# Designing a minibinder for a YokE-like PH domain-containing protein from Bacillota

Target sequence: MTFYEQMVPLLSNLLEIGETLKAPIYGTLLQKKRNYTFGYLGLSENAILVSLLQGDSKKLKGTNRIPFSSIQKTKVRKSLFPLQYILQIYLTDGDMIKFRISKKVYGFATQEENLDIFLNKMKTYT

Starting binder: MEELVQIFLENLDDPEKVEDIFEEIEKYRDIIDEALEEVARRASPEKKIRVNQIAAIVATHFFDNN

The two are predicted to dock like this:
């Protein structure tokens, strides 16, 4: 089982009844003081799904479900590094969550197509 | 080129160690993208995630700080 074969099960565990998984992508949660955590992102009908990985992606570190109703706005910009995007999600409670997501992920051929779908959804909250 | 490729290959098993050698990597800043592509071509399928992790670490440090 390759690393990316675990993406769909780990994200699907966050689905609620009647939901489907859309646009799974690999990315990086950016934290304070240049800390970062690698993980998977996906969409359901109602939420952003996040599965964060520990170490080299063999263990689940944590999960988060971000309901679309909790999103105040988003910002999407291109990184100065080629083929990467910075996604900022501002929540109605004042918190902000920041991801770095590459258009190209070595070993995951559908990343670019899925990222286009993901970012188009995010841009509806600007 | 081969020097940076070897640096990345030597750290492929623990990508976070790249943080300890940013000064060495900075000497090759202009070819980081090309070197990572070559590392990815050499990496076994199960290690390709680590190339993406190195890419994210160097991108965060050298190109975007906010």

Every structure and binding outcome here is a computational prediction, not a measurement.

## Target loops and Arg100

What does p.Asp33Ile/p.Asn52Met do to the starting binder?

Result: The candidate ranks far lower, so the starting design remains the parent. Binder Asp33 rests on target Pro82, while binder Asn52 hydrogen-bonds to target Tyr4 and the Tyr106 backbone. Methionine cannot replace those bonds, but the candidate has no reliable placement, and neither swap can be singled out.

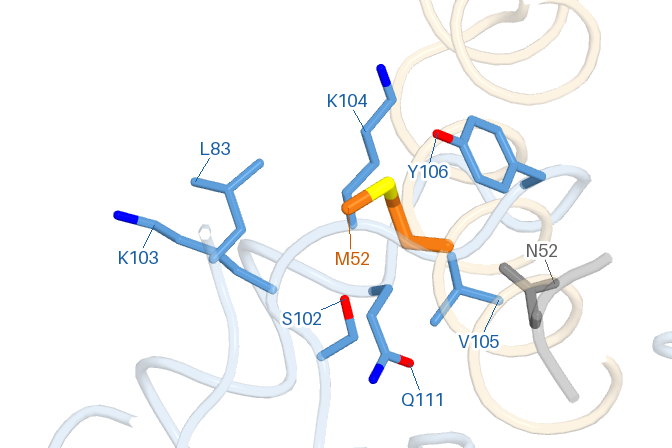
Swap p.Asn52Met overlaid on the parent's pose, with the old side chain gray, the new one orange and target residues, including Val105 and Tyr106, blue. Dashes in these pictures mark polar contacts in a single prediction; only those that persist from model to model count as bonds in the text.

How does p.Thr60Asp fare in helix 4?

Result: It ranks higher and becomes the parent. Threonine hydrogen-bonds to target Arg100; aspartate forms a salt bridge with it and also touches and hydrogen-bonds to target Tyr36, which loses its bond to binder Glu19. A carboxylate probably suits this spot because it can serve both a positive charge and a hydroxyl donor.

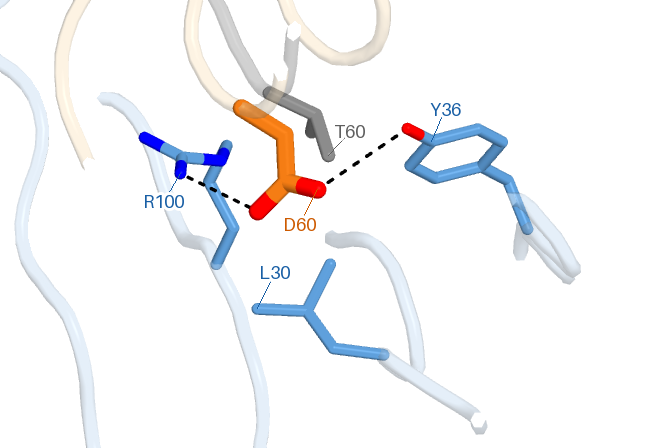
Swap p.Thr60Asp with target Leu30, Tyr36 and Arg100.

## The target's tyrosines

What follows from p.Glu19Met/p.Lys48Leu?

Result: The calculation strongly favors the pair, and both swaps carry forward. In helix 2, binder Met19 keeps contact with target Tyr36 and adds packing and a backbone hydrogen bond to target Arg34. Binder Leu48, like the lysine, lies against target Tyr106. Nonpolar side chains may suit these rings better, though the two contributions cannot be separated.

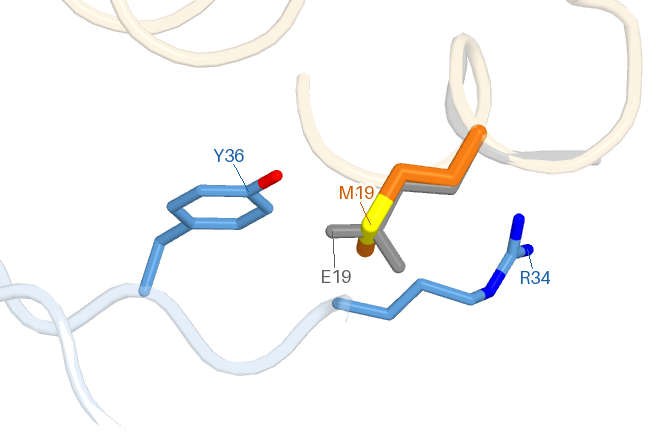
Swap p.Glu19Met with target Arg34 and Tyr36.

What happens with p.Ile49Phe/p.Ala56His?

Result: This candidate underperforms badly in silico. Binder Phe49 keeps target Phe3 but loses Tyr4 and Tyr26. Binder His56 adds hydrogen bonds to target Thr28 and Ser102, yet binder Met19 loses its packing and binder Gln53 its bond to target Tyr26. The larger residues may win local contacts at the expense of overall fit.

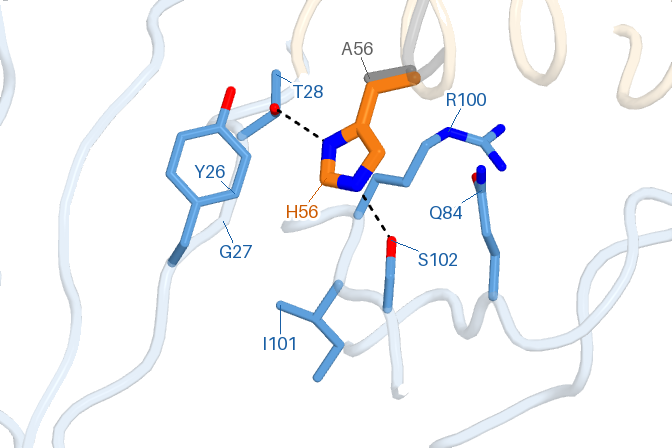
Swap p.Ala56His with target Tyr26, Thr28, Arg100 and Ser102.

## Helix 3 at target Phe81 and Pro82

What does p.Asp33Tyr do?

Result: It ranks far below the parent. There, binder Asp33 touches target Phe81 and Pro82 and forms a salt bridge with target Lys104. Losing the charge may matter in this parent, but the candidate cannot be placed confidently enough to tell.

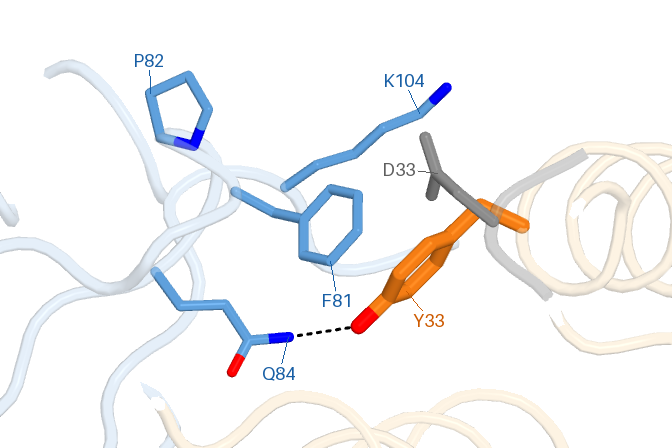
Swap p.Asp33Tyr with target Phe81, Pro82 and Lys104.

And p.Asp33Trp?

Result: The swap is predicted to diminish binding greatly. Tryptophan still meets target Phe81 and Pro82, but the salt bridge disappears, as do hydrogen bonds from binder Gln53 to target Tyr26 and binder Asp64 to the target Leu80 backbone. Here the ring seems to unsettle distant contacts.

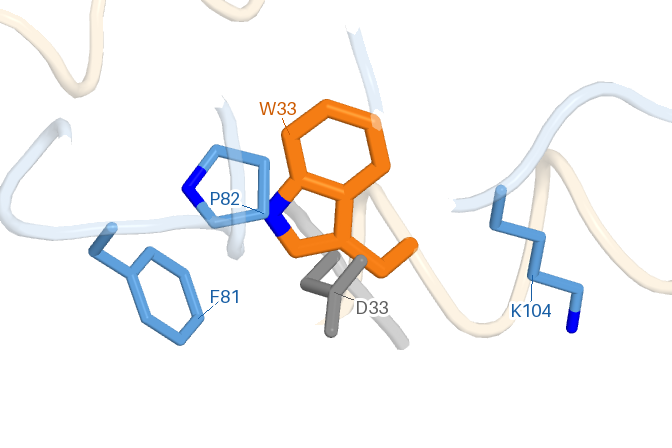
Swap p.Asp33Trp with target Phe81, Pro82 and Lys104.

## Along binder helices 2 and 4

How does p.Asp60Leu/p.Phe63Trp compare with the parent?

Result: It is strongly disfavored by the calculation. Binder Leu60 touches target Leu30, Tyr36 and Arg100 but offers neither salt bridge nor hydrogen bond. Binder Trp63 leaves target Leu80 and Phe81 for Ile86, and the binder shifts position. Either the lost polar pairing or the added bulk could be responsible.

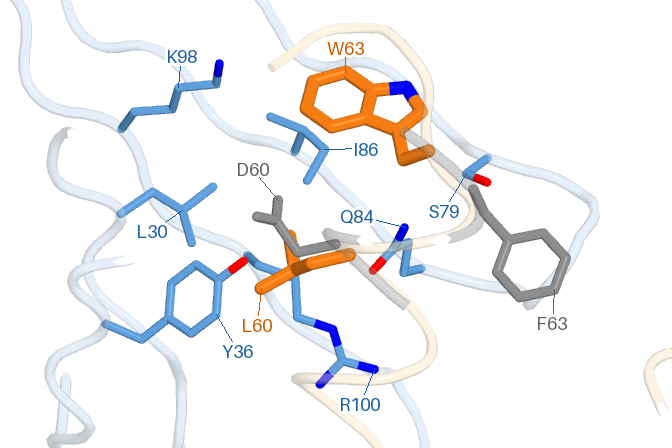
Swaps p.Asp60Leu/p.Phe63Trp with target Leu30, Tyr36, Ile86 and Arg100.

Where does p.Asp20Asn/p.Arg50Lys/p.Phe63Met rank?

Result: Far lower. Binder position 20 has little contact to lose, and binder Lys50 preserves the salt bridge to target Asp56. Binder Met63, however, trades target Leu80 and Phe81 for Ser79, Ile86 and Arg100. That departure is a plausible cause, although it is not tested alone.

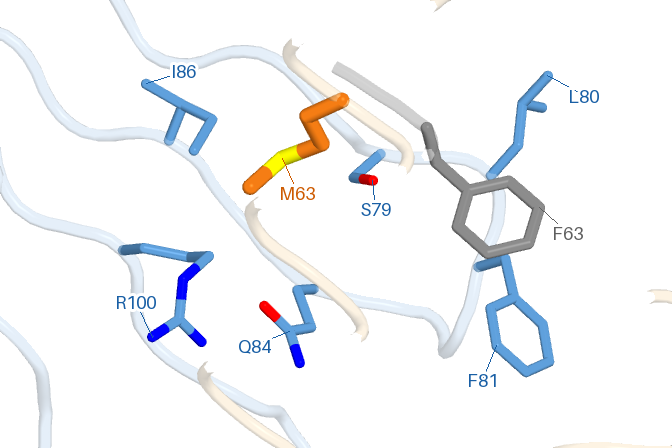
Swap p.Phe63Met with target Ser79, Leu80, Phe81, Ile86 and Arg100.

What comes of p.Met19Gln/p.Leu36Phe/p.Arg50Gly?

Result: Predicted binding diminishes sharply. Binder Gln19 retains methionine's contacts, and binder Phe36 settles against target Phe81, which leucine only grazes. Binder Gly50 gives up the salt bridge to target Asp56. Glycine also tends to destabilize helices, so this swap may cost twice, but the others could contribute.

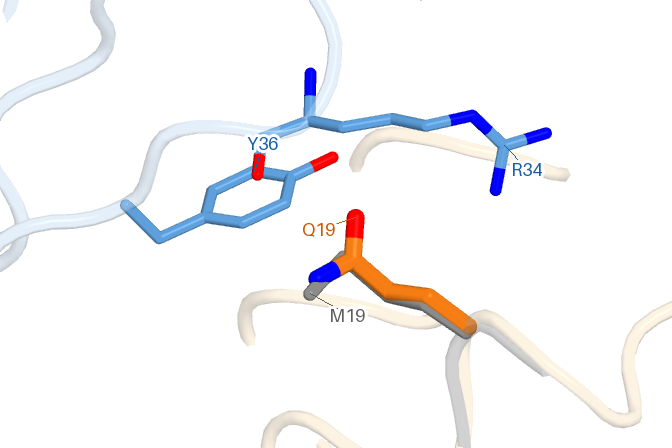
Swap p.Met19Gln with target Arg34 and Tyr36.

What about p.Met19Gly/p.Phe63Ile?

Result: The pair ranks far lower. Binder Gly19 loses target Arg34 and scarcely reaches Tyr36, while binder Ile63 meets target Arg100 instead of Leu80 and Phe81. Packing thins at two separate sites, and both losses may count.

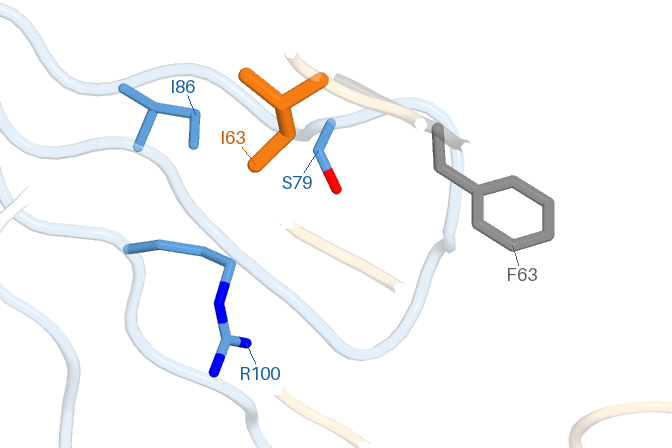
Swap p.Phe63Ile with target Ser79, Ile86 and Arg100, the parent overlaid on the new pose.

## Around target Tyr106 and Phe81

What is the effect of p.Ala40Tyr/p.Gln53Leu?

Result: The calculation heavily disfavors it. In the parent, binder Ala40 sits against target Tyr106, and binder Gln53 hydrogen-bonds to target Tyr26 and the Gly55 backbone. Tyrosine might crowd the first site, and leucine cannot make those bonds, but no dependable model of the complex emerges.

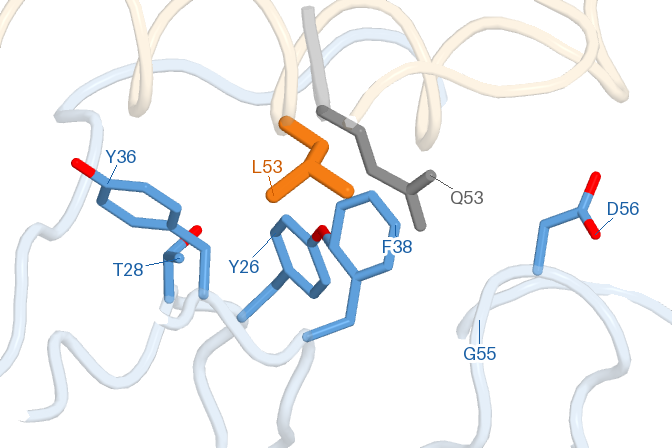
Swap p.Gln53Leu with target Tyr26, Phe38 and Gly55.

How does p.Glu16Phe/p.Leu36Glu perform?

Result: It underperforms by a wide margin in silico. In the parent, binder Glu16 only brushes target Tyr36, as binder Leu36 does target Phe81 and Tyr106. A charge near those two rings might be costly, but the candidate's placement is uncertain and the contacts do not explain the drop.

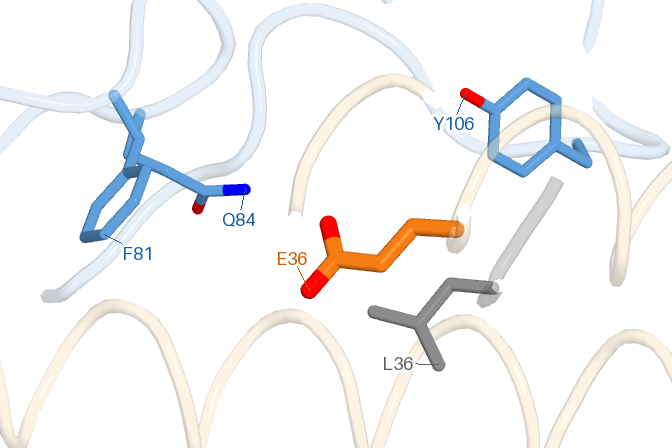
Swap p.Leu36Glu with target Phe81, Gln84 and Tyr106.

What does p.Ala59Lys change?

Result: The candidate ranks much lower. Binder Ala59 fits against target Phe81 and Arg100, whereas lysine touches Pro82 instead. Binder Ile32 and Asp33 also lose target Phe81. A long, positive side chain probably fits poorly in a small space beside an arginine.

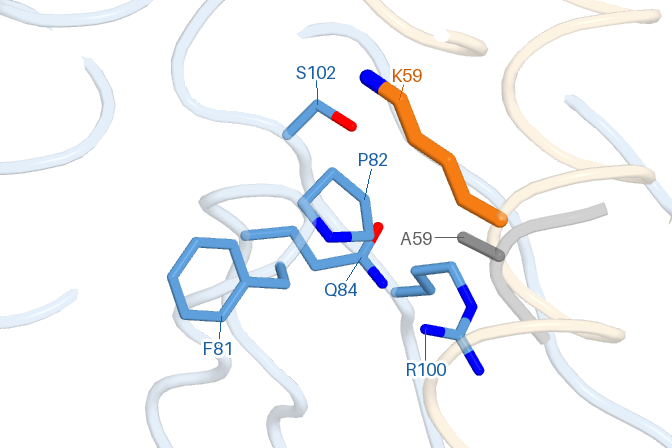
Swap p.Ala59Lys with target Phe81, Pro82 and Arg100.

How does p.Ala40Met fare?

Result: It is predicted to diminish binding substantially. Methionine keeps contact with target Tyr106, but binder Val51 loses that ring, binder Ile32 loses target Phe81, and binder Glu37 loses its salt bridge to target Lys104. The extra length may displace its neighbors.

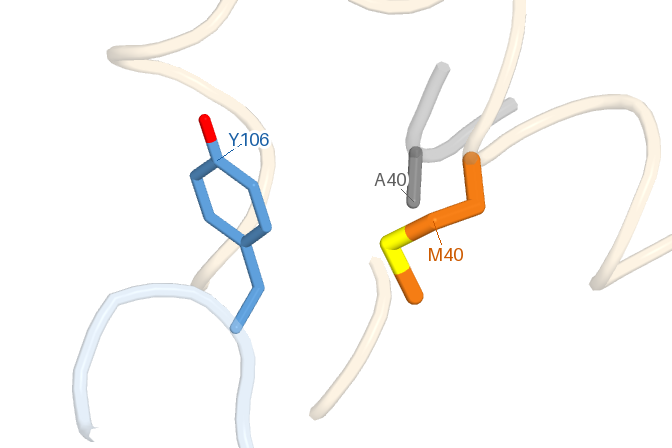
Swap p.Ala40Met with target Tyr106.

And p.Val51Asn?

Result: This swap is strongly disfavored by the calculation. Binder Val51 presents a nonpolar surface to target Tyr106. Asparagine is polar and a poor helix former, either of which could matter; no trustworthy pose is available to decide.

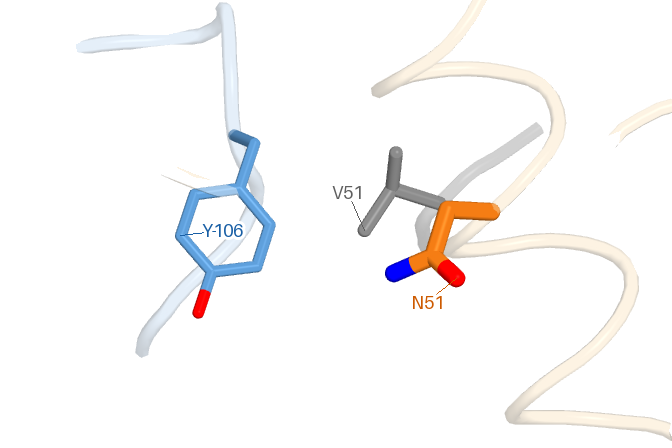
Swap p.Val51Asn overlaid on the parent's pose beside target Tyr106.

What happens with p.Asp33Asn/p.Leu36Ile?

Result: The candidate ranks far below the parent. Binder Asn33 keeps target Phe81 and Pro82, and binder Ile36 also meets Phe81. However, the salt bridge from position 33 to target Lys104 is gone, and binder Phe63 loses target Leu80. The added packing apparently fails to offset these losses.

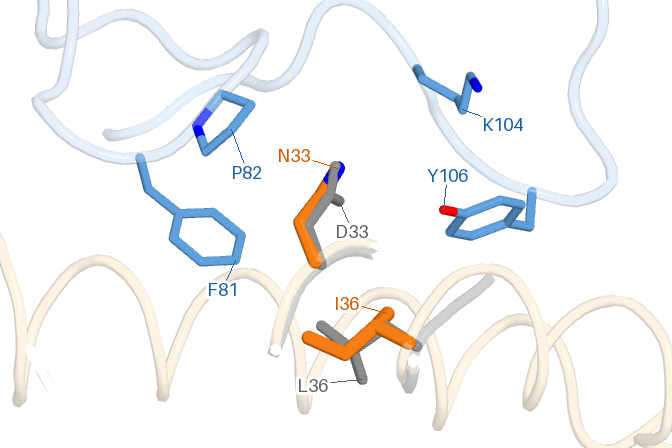
Swaps p.Asp33Asn/p.Leu36Ile with target Phe81, Pro82, Lys104 and Tyr106.

What comes of p.Asp33Tyr/p.Ala55Met/p.Phe63Tyr?

Result: It outperforms the parent in silico, and all three swaps are kept. Binder Ala55 hardly reaches target Gln84, but Met55 spans target Phe81 and Tyr106. Binder Tyr33 retains target Phe81 and Pro82, and binder Tyr63 retains target Leu80 and Phe81. Target Lys104 loses its salt bridges to binder positions 33 and 37, so these appear dispensable here. Since p.Asp33Tyr alone ranks far lower, one or both accompanying swaps must compensate, possibly through methionine's new packing.

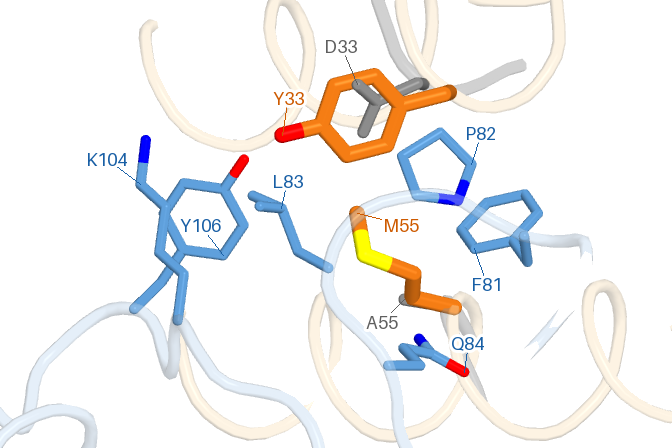
Swaps p.Asp33Tyr/p.Ala55Met with target Phe81, Pro82, Lys104 and Tyr106.

## The whole interface

The best design carries p.Glu19Met/p.Asp33Tyr/p.Lys48Leu/p.Ala55Met/p.Thr60Asp/p.Phe63Tyr. It ranks far higher than the start, with a confidently predicted interface.

Final binder: MEELVQIFLENLDDPEKVMDIFEEIEKYRDIIYEALEEVARRASPEKLIRVNQIMAIVADHFYDNN

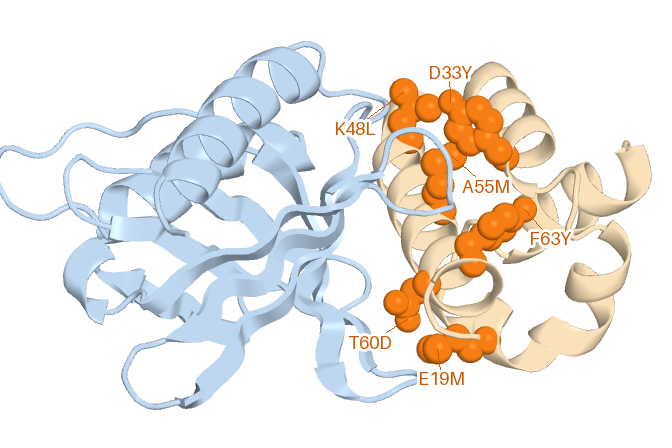
The final complex, target pale blue and binder pale orange, with side chains that differ from the start as orange spheres.

The predictions favor nonpolar packing around two target rings. Binder Ile32, Tyr33, Ala59 and Tyr63 surround target Phe81; binder Ala40, Leu48 and Val51 meet target Tyr106; and binder Met55 links the two. Binder Met19 covers target Arg34 and Tyr36, and binder Ile49 covers target Phe3 and Tyr26.

They also favor matched polar partners, most clearly binder Asp60 between target Tyr36 and Arg100. The best design keeps binder Asp64 paired with target Arg100, and binder Asn52 and Gln53 hydrogen-bonded to the target's Tyr106 backbone and Tyr26, respectively.

Single swaps argue against long side chains at binder positions 40 and 59, asparagine at 51, and an aromatic ring at 33 without supporting changes. Combined swaps suggest, less firmly, avoiding glycine at 19 and 50 and keeping phenylalanine or tyrosine at 63.